Engineer: The target is an ATP-dependent DNA ligase family profile domain-containing protein from unclassified Chloroflexota, possibly just one domain of it. Its site combines exposed strands, hydrophobic patches and charged loops.

The target sequence is: MSAETPAEPGLARQVLADLRPQAFGRGSPWRIPDPIVEPLWVGVRALAAVDDGEALLVDADGDPIEDLPAIVGSLASAAPGDRLVIDGFLTKQATRSGTGFIWPDEMPSVSRLVLGHRRSDTDATAQKEAAFAARTFTPDDDVAFVVIDLLWLDGTSLLDVPLLERRRILEGVLFESDVVRLGAFVRPPIDRWAASWRVQGFTGITFKAANSRYLPGVENPDWAVGGMPRR

The starting 75-residue minibinder is: MVVESIVPNILKRKGNIARLELVFFFDDEDEDGNPYLKAYHGRGTFDLDTGELVIDDVSSDDDDDEYVIVLRRRR

Predicted complex (target, then binder):
């Protein structure tokens, strides 16, 4: 009887079935130690598996996202020789030229909001007035998948690997295309990067501890959100 | 408090209904008194056909109060 070969790594799509994206924590960005800093992407949060010329893109609940054949096709070719699970955003804010793409004019269409304490039944009427038409992913939109994390590679879980190392590994294995992009990140000081992101129309900024572990399906206090500095 | 900006992210879309995670930014100060934009996190649903947004709750980790969003049209 021939010896059993070493165990093959499983398929990324099988691993993906048990993973959910972590949520950003609700804490203050200045409490994040040794951060990496990124713009806050606007779009659809998604996970993807890439296996041997195949890809699967799922929403935050693990259900397939369909009708994106260009993105799925490009993902299938984005990691030749590797199998991986990645985390990212479907967004109009990333383009081939590297120029950020602002959501359509209707999003954010609300120019001013007031945060108040919970109110009586009259607040239901006010909520109706707040409806905004932040639509529309049309077929003509220039949507890309911007990758912000790597969760599994070639049989190895990266959930316990520090975030900065996961990002560096990701840069080495993922090939960008017109519709599959690596998310930018920088280390402090960030003033010039924040100024550039502000001109591109980003309104949020994220601070993530470089040593952060990945916490599938729950809030991670090591990932904080703040508003874009105005200066 | 006046909302300076909102970032909506779609967690799931089923038909024309999108379940959202929302981040609202307000002016605040850090522990040293430096200005920054504080994030509050909320959830909601958005109807892509009607444009109606329903916001369920808004909170921050350092504030135990429940909040609702009171929206004003720009004048």
């Amino acid at each position: 009887m021939s010896a059993e070969t070493p165990a093959e790594p499983g398929l990324a799509r099988q691993v993906l079935a048990d993973l959910r994206p972590q949520a950003f924590g609700r804490g203050s960005p200045w409490r994040i130690p040794d951060p990496i800093v990124e713009p806050l992407w606007v779009g659809v949060r998604a996970l993807a598996a890439v296996d041997d010329g195949e890809a699967l893109l799922v929403d935050a609940d693990g259900d397939p996202i369909e009708d994106l054949p260009a993105i799925v096709g490009s993902l299938a070719s984005a990691a030749p020789g590797d199998r991986l699970v990645i985390d990212g955003f479907l967004t109009k804010q990333a383009t081939r030229s590297g120029t950020g793409f602002i959501w359509p004019d209707e999003m954010p269409s609300v120019s001013r909001l007031v945060l108040g304490h919970r109110r009586s039944d009259t607040d239901a009427t006010a909520q109706k007035e707040a409806a905004f038409a932040a639509r529309t992913f049309t077929p003509d939109d220039d949507v890309a998948f911007v990758v912000i994390d790597l969760l599994w590679l070639d049989g190895t879980s990266l959930l316990d690997v520090p975030l900065l190392e996961r990002r560096r590994i990701l840069e080495g294995v993922l090939f960008e295309s017109d519709v599959v992009r690596l998310g930018a990140f920088v280390r402090p000081p960030i003033d010039r990067w924040a100024a550039s992101w502000r001109v591109q129309g980003f309104t949020g900024i994220t601070f993530k501890a470089a040593n952060s572990r990945y916490l599938p399906g729950v809030e991670n206090p090591d990932w904080a959100v703040g508003g874009m500095p105005r200066r | 408090m006046v909302v300076e900006s909102i970032v909506p992210n779609i967690l799931k879309r089923k038909g024309n209904i999108a379940r959202l995670e929302l981040v609202f930014f307000f002016d605040d100060e850090d522990e040293d008194g430096n200005p920054y934009l504080k994030a509050y996190h909320g959830r909601g649903t958005f109807d892509l056909d009607t444009g109606e947004l329903v916001i369920d709750d808004v909170s921050s980790d350092d504030d135990d109060d429940e909040y609702v969003i009171v929206l004003r049209r720009r004048r």

Analyst: The structures and binding effects here are computed, so treat them as plausible guesses rather than measurements. Mutations are always in the binder, and the residues they contact are the target's.

Engineer: Binder F24 rests on target L113, while H41 touches V225 and hydrogen-bonds to R26 through its own backbone. Would F24→Y with H41→Y be expected to raise or lower binding?

Analyst: Most likely neither, so the starting design stays. Y24 has no stable partner, Y41 only grazes R26 and V225, and the binder shifts, trading contacts elsewhere.

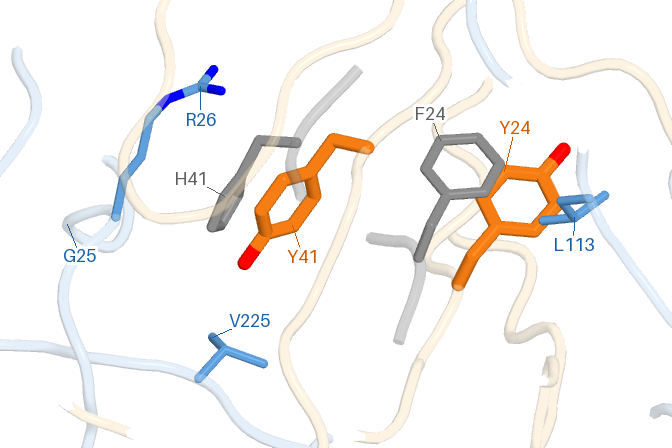
H41→Y and F24→Y near target G25, R26, L113 and V225, with old side chains gray, new ones orange and target residues blue. Each close-up shows one of several predicted models, with close polar atoms joined by dashes; some don't hold up in repeat predictions, and the text doesn't count them.

Engineer: Binder V3 touches L113, and D27 forms a salt bridge with R230. Can the V3→M, D27→Q mutant out-bind the starting design?

Analyst: No, a tie is predicted, so neither is adopted. In a shifted pose, M3 reaches A126 and neutral Q27 loses the bridge, which may be dispensable.

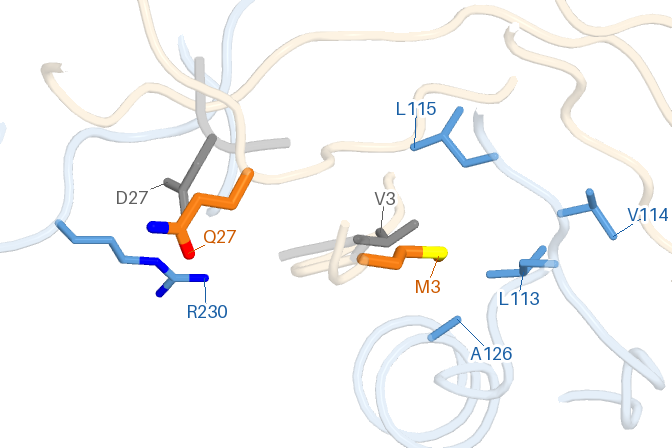
V3→M and D27→Q near target L113, A126 and R230.

Engineer: In the binder's first strand, K12 lies against D59 and D61 and bridges to D59 and D63. In its fifth, L71 touches L113. Does K12→T with L71→V help or hurt?

Analyst: It helps predicted binding greatly, making this the best design so far. T12 still touches D59 and D61, V71 keeps L113, and binder K14 takes over the D63 bridge. Both new residues are beta-branched, which may suit their strands, but their effects can't be separated.

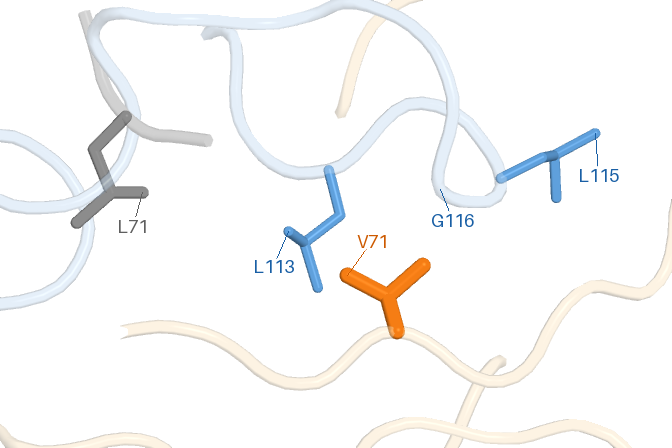
L71→V near target L113, L115 and G116, with the old binder overlaid on the new pose.

Engineer: Binder E4 pairs with R230, and R73 sits near the like-charged R112. Does E4→K with R73→E do anything to binding?

Analyst: Not really; it is modelled as neutral and isn't kept. K4 merely brushes V110, and E73 has no lasting contact. Relieved repulsion may offset the lost R230 bridges.

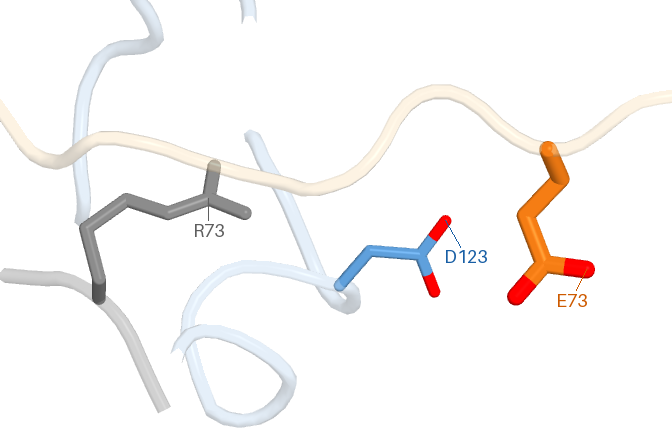
R73→E near target D123, with the old binder overlaid on the new pose.

Engineer: Binder L53, in the fourth strand, rests on A130, and loop residue S59 hydrogen-bonds to R26. L53→V with S59→D: keep or toss?

Analyst: Toss; predicted binding worsens sharply. D59 gains a salt bridge with R26, but V53 scarcely reaches Q127 and A130, and the pose moves. Lost hydrophobic packing may outweigh the new charge pair.

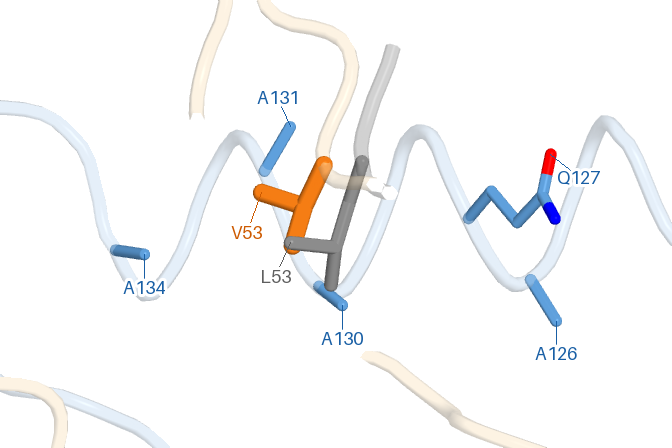
L53→V near target Q127, A130 and A134.

Engineer: Binder E4 bridges to R230, and V71 touches L113. Say what E4→Q with V71→Q does to the interaction.

Analyst: Nothing notable is predicted, so both are left behind. Q4 skims R230 and Q71 skims D123. New packing elsewhere, including binder P8 on target V42, may compensate.

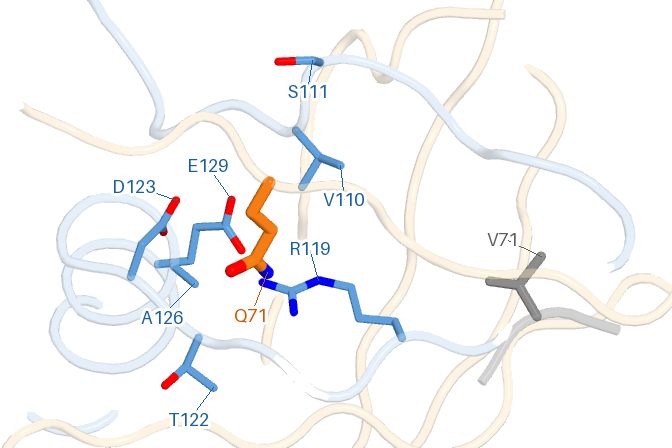
V71→Q near target V110, D123 and A126, with the old binder overlaid on the new pose.

Engineer: Binder F25, in the second strand, covers G204 and V225 through G227, while F46 touches A131 and A134. Would F25→K with F46→Y raise or lower binding?

Analyst: Lower it, by a large predicted margin. The binder shifts, K25 hydrogen-bonds to T203, and Y46 retains only A134. A glycine-rich surface probably suits a flat ring better than a flexible, charged chain, though Y46 may contribute.

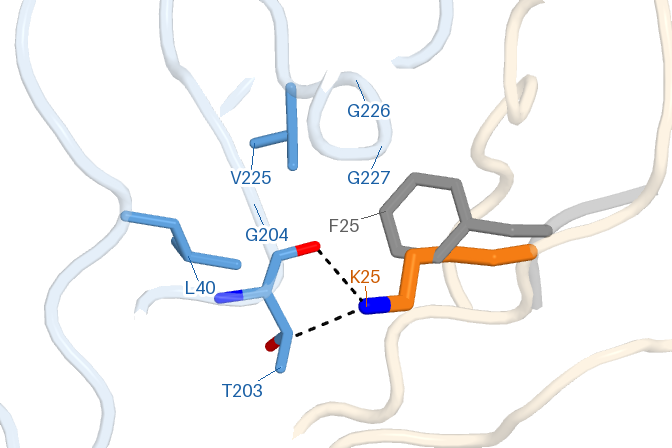
F25→K near target T203, G204 and V225 through G227.

Engineer: Binder L37, in the third strand, lies against G227, their backbones hydrogen-bonded. D64 has no regular partner. Can L37→F with D64→L out-bind the best design so far?

Analyst: No, it is predicted to fall far short. F37 touches G227, M228 and R230 but loses the backbone bond as the pose changes, and L64 finds no partner. The ring may be too bulky here, or leucine may suit that loop poorly.

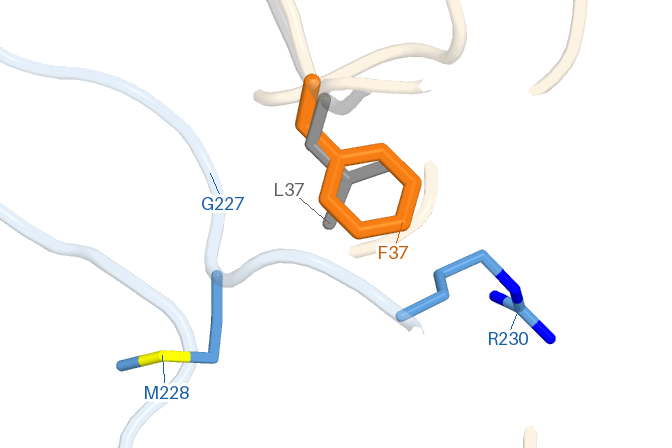
L37→F near target G227, M228 and R230.

Engineer: Binder Y36 leans on W30, and I55 has no consistent target contact. Does Y36→M with I55→T help or hurt?

Analyst: It hurts modelled binding badly. M36 still meets W30, but the pose shifts and binder D30 and E31 lose their packing against it. An aromatic may organize that patch better, or polar T55 may unsettle the binder's fourth strand.

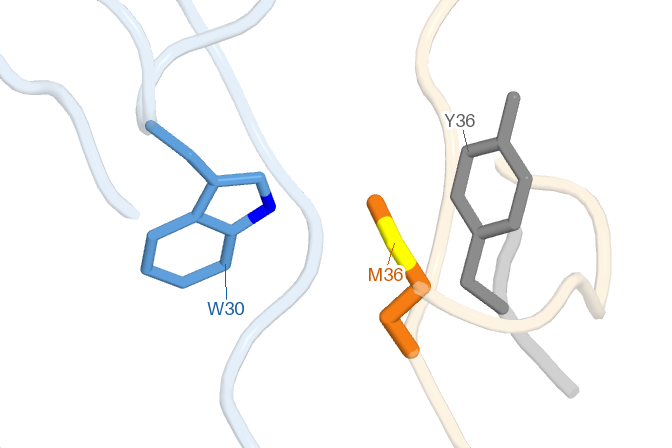
Y36→M beside target W30.

Engineer: Binder E21 grazes target A23 and F24, and loop residue V58 holds no stable contact. Does E21→Q with V58→F affect binding at all?

Analyst: Not appreciably in the prediction, so neither carries forward. Q21 disengages and F58 settles on L115. That gain may be cancelled by packing lost around target W30.

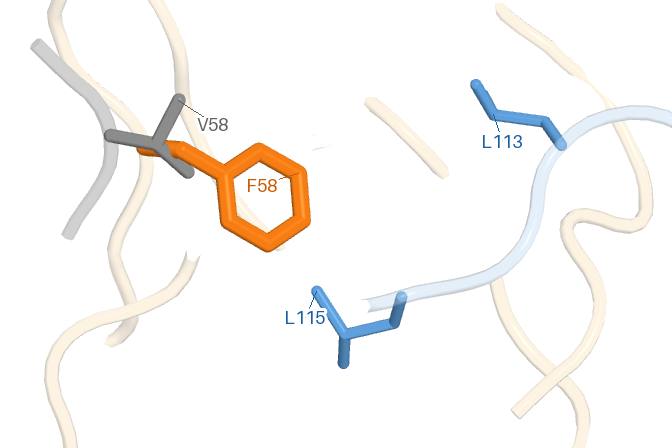
V58→F near target L113 and L115.

Engineer: Binder L37 pairs with the G227 backbone. H41 touches R26 and V225 and hydrogen-bonds to the G25 backbone. L37→Y with H41→K: keep or toss?

Analyst: Toss; computed binding worsens. Y37 keeps the backbone bond and adds R230. K41 bridges to E219, but loses the G25 bond and brings positive charge beside R26. That repulsion, or bulk at position 37 again, may explain the decline and an accompanying shift in pose.

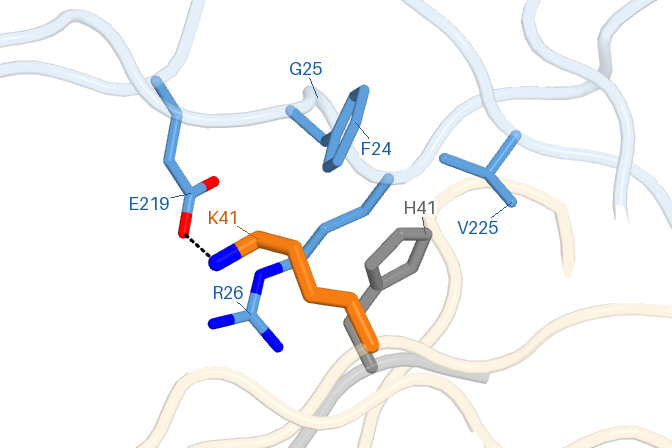
H41→K near target F24, G25, R26, E219 and V225.

Engineer: Binder I6 and F24 currently lack steady partners. What does I6→F with F24→V do to the interaction?

Analyst: It is expected to hold about level, so the design stays. F6 reaches M107 and L113, and V24 brushes L115. Binder F46 and L48 leave target A134, perhaps cancelling the gain.

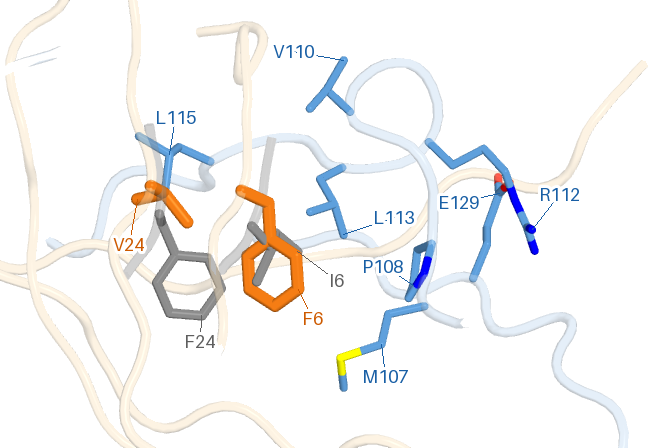
I6→F and F24→V near target M107, L113 and L115.

Engineer: Binder loop residue E31 touches and hydrogen-bonds to W30, while I55 has no firm contact. Would E31→Q with I55→V raise or lower binding?

Analyst: Raise it, according to the prediction, and both carry forward. Q31 stays against W30 without the hydrogen bond, and V55 remains unengaged, so local contacts don't explain the gain. Elsewhere, binder K14 bridges to D59, and binder E21 and V23 meet target F24.

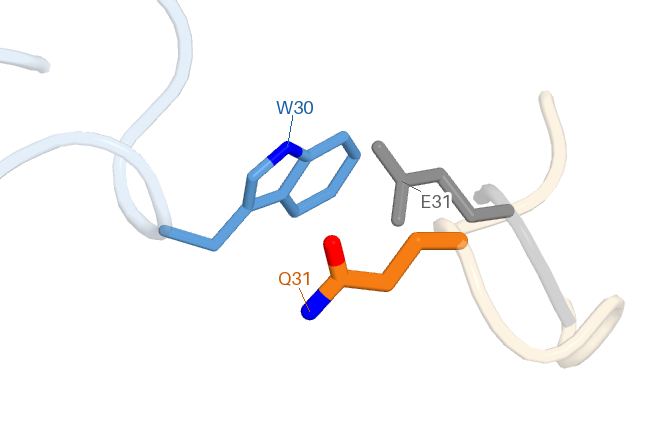
E31→Q beside target W30.

Engineer: Binder V23, in the second strand, touches target F24, and I69, in the fifth, touches L113. Can V23→I with I69→L out-bind the best design so far?

Analyst: Yes, it is predicted to, and both are kept. I23 spans target F24, L40 and V225, while L69 only skims L113 through L115 and Q127. Isoleucine's extra carbon plausibly fills that hydrophobic patch, although no mutant isolates it.

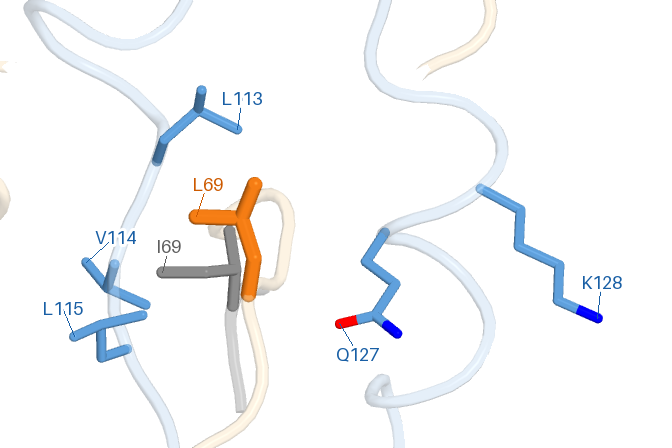
I69→L near target L113, V114, L115 and Q127.

Engineer: Binder N34 has no settled partner, and V58 now rests on L115. Does N34→R with V58→I help or hurt?

Analyst: Neither, as modelled, so they aren't retained. R34 finds no partner and I58 keeps L115, consistent with little change, despite a new bridge from binder R43 to target E219.

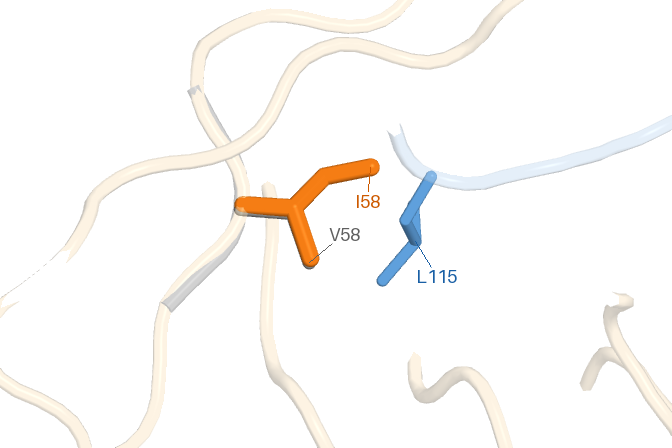
V58→I beside target L115.

Engineer: Binder F24 touches L115, and F25 covers L40 and V225 through G227. Does F24→L with F25→L do anything to binding?

Analyst: Yes, it weakens predicted binding greatly. L24 hardly reaches L115, and L25 touches T203 and G227 but gives up L40, V225 and G226. Since other mutants tolerate changes at binder position 24, losing the F25 ring is the likelier cause.

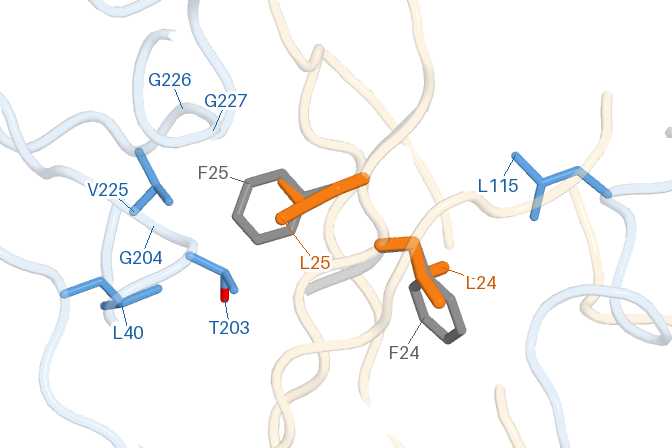
F25→L and F24→L near target L40, L115, T203 and V225 through G227.

Engineer: Which design comes out best overall?

Analyst: The one carrying K12→T, V23→I, E31→Q, I55→V, I69→L and L71→V. It is predicted to bind far better than the start, with a confidently modelled interface.

Its sequence is: MVVESIVPNILTRKGNIARLELIFFFDDEDQDGNPYLKAYHGRGTFDLDTGELVVDDVSSDDDDDEYVLVVRRRR

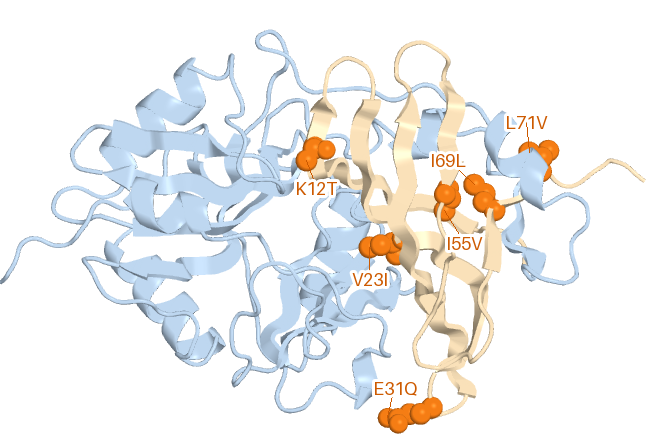
The final complex, with the target pale blue, the binder pale orange and side chains that differ from the start as orange spheres.

Engineer: What does this target want from a binder?

Analyst: The predictions favor backbone pairing along its exposed strands: binder I10 with target G43 and R45, L37 with G227, and V68 and V70 with G116 and V114. They favor a flat aromatic at binder position 25 over target V225 through G227, with a branched hydrophobe at 23 beside it. Compact beta-branched residues suit binder positions 12 and 71, while binder K14 and R19 complement the target's acidic loop from D59 to D63.

Because the mutations come in pairs, the cautions are tentative. On the binder, the predictions favor keeping Y36 against target W30, H41 beside target R26, and leucine at 53. They disfavor losing the ring at 25, adding one at 37, or giving up established packing and hydrogen bonds for a new salt bridge.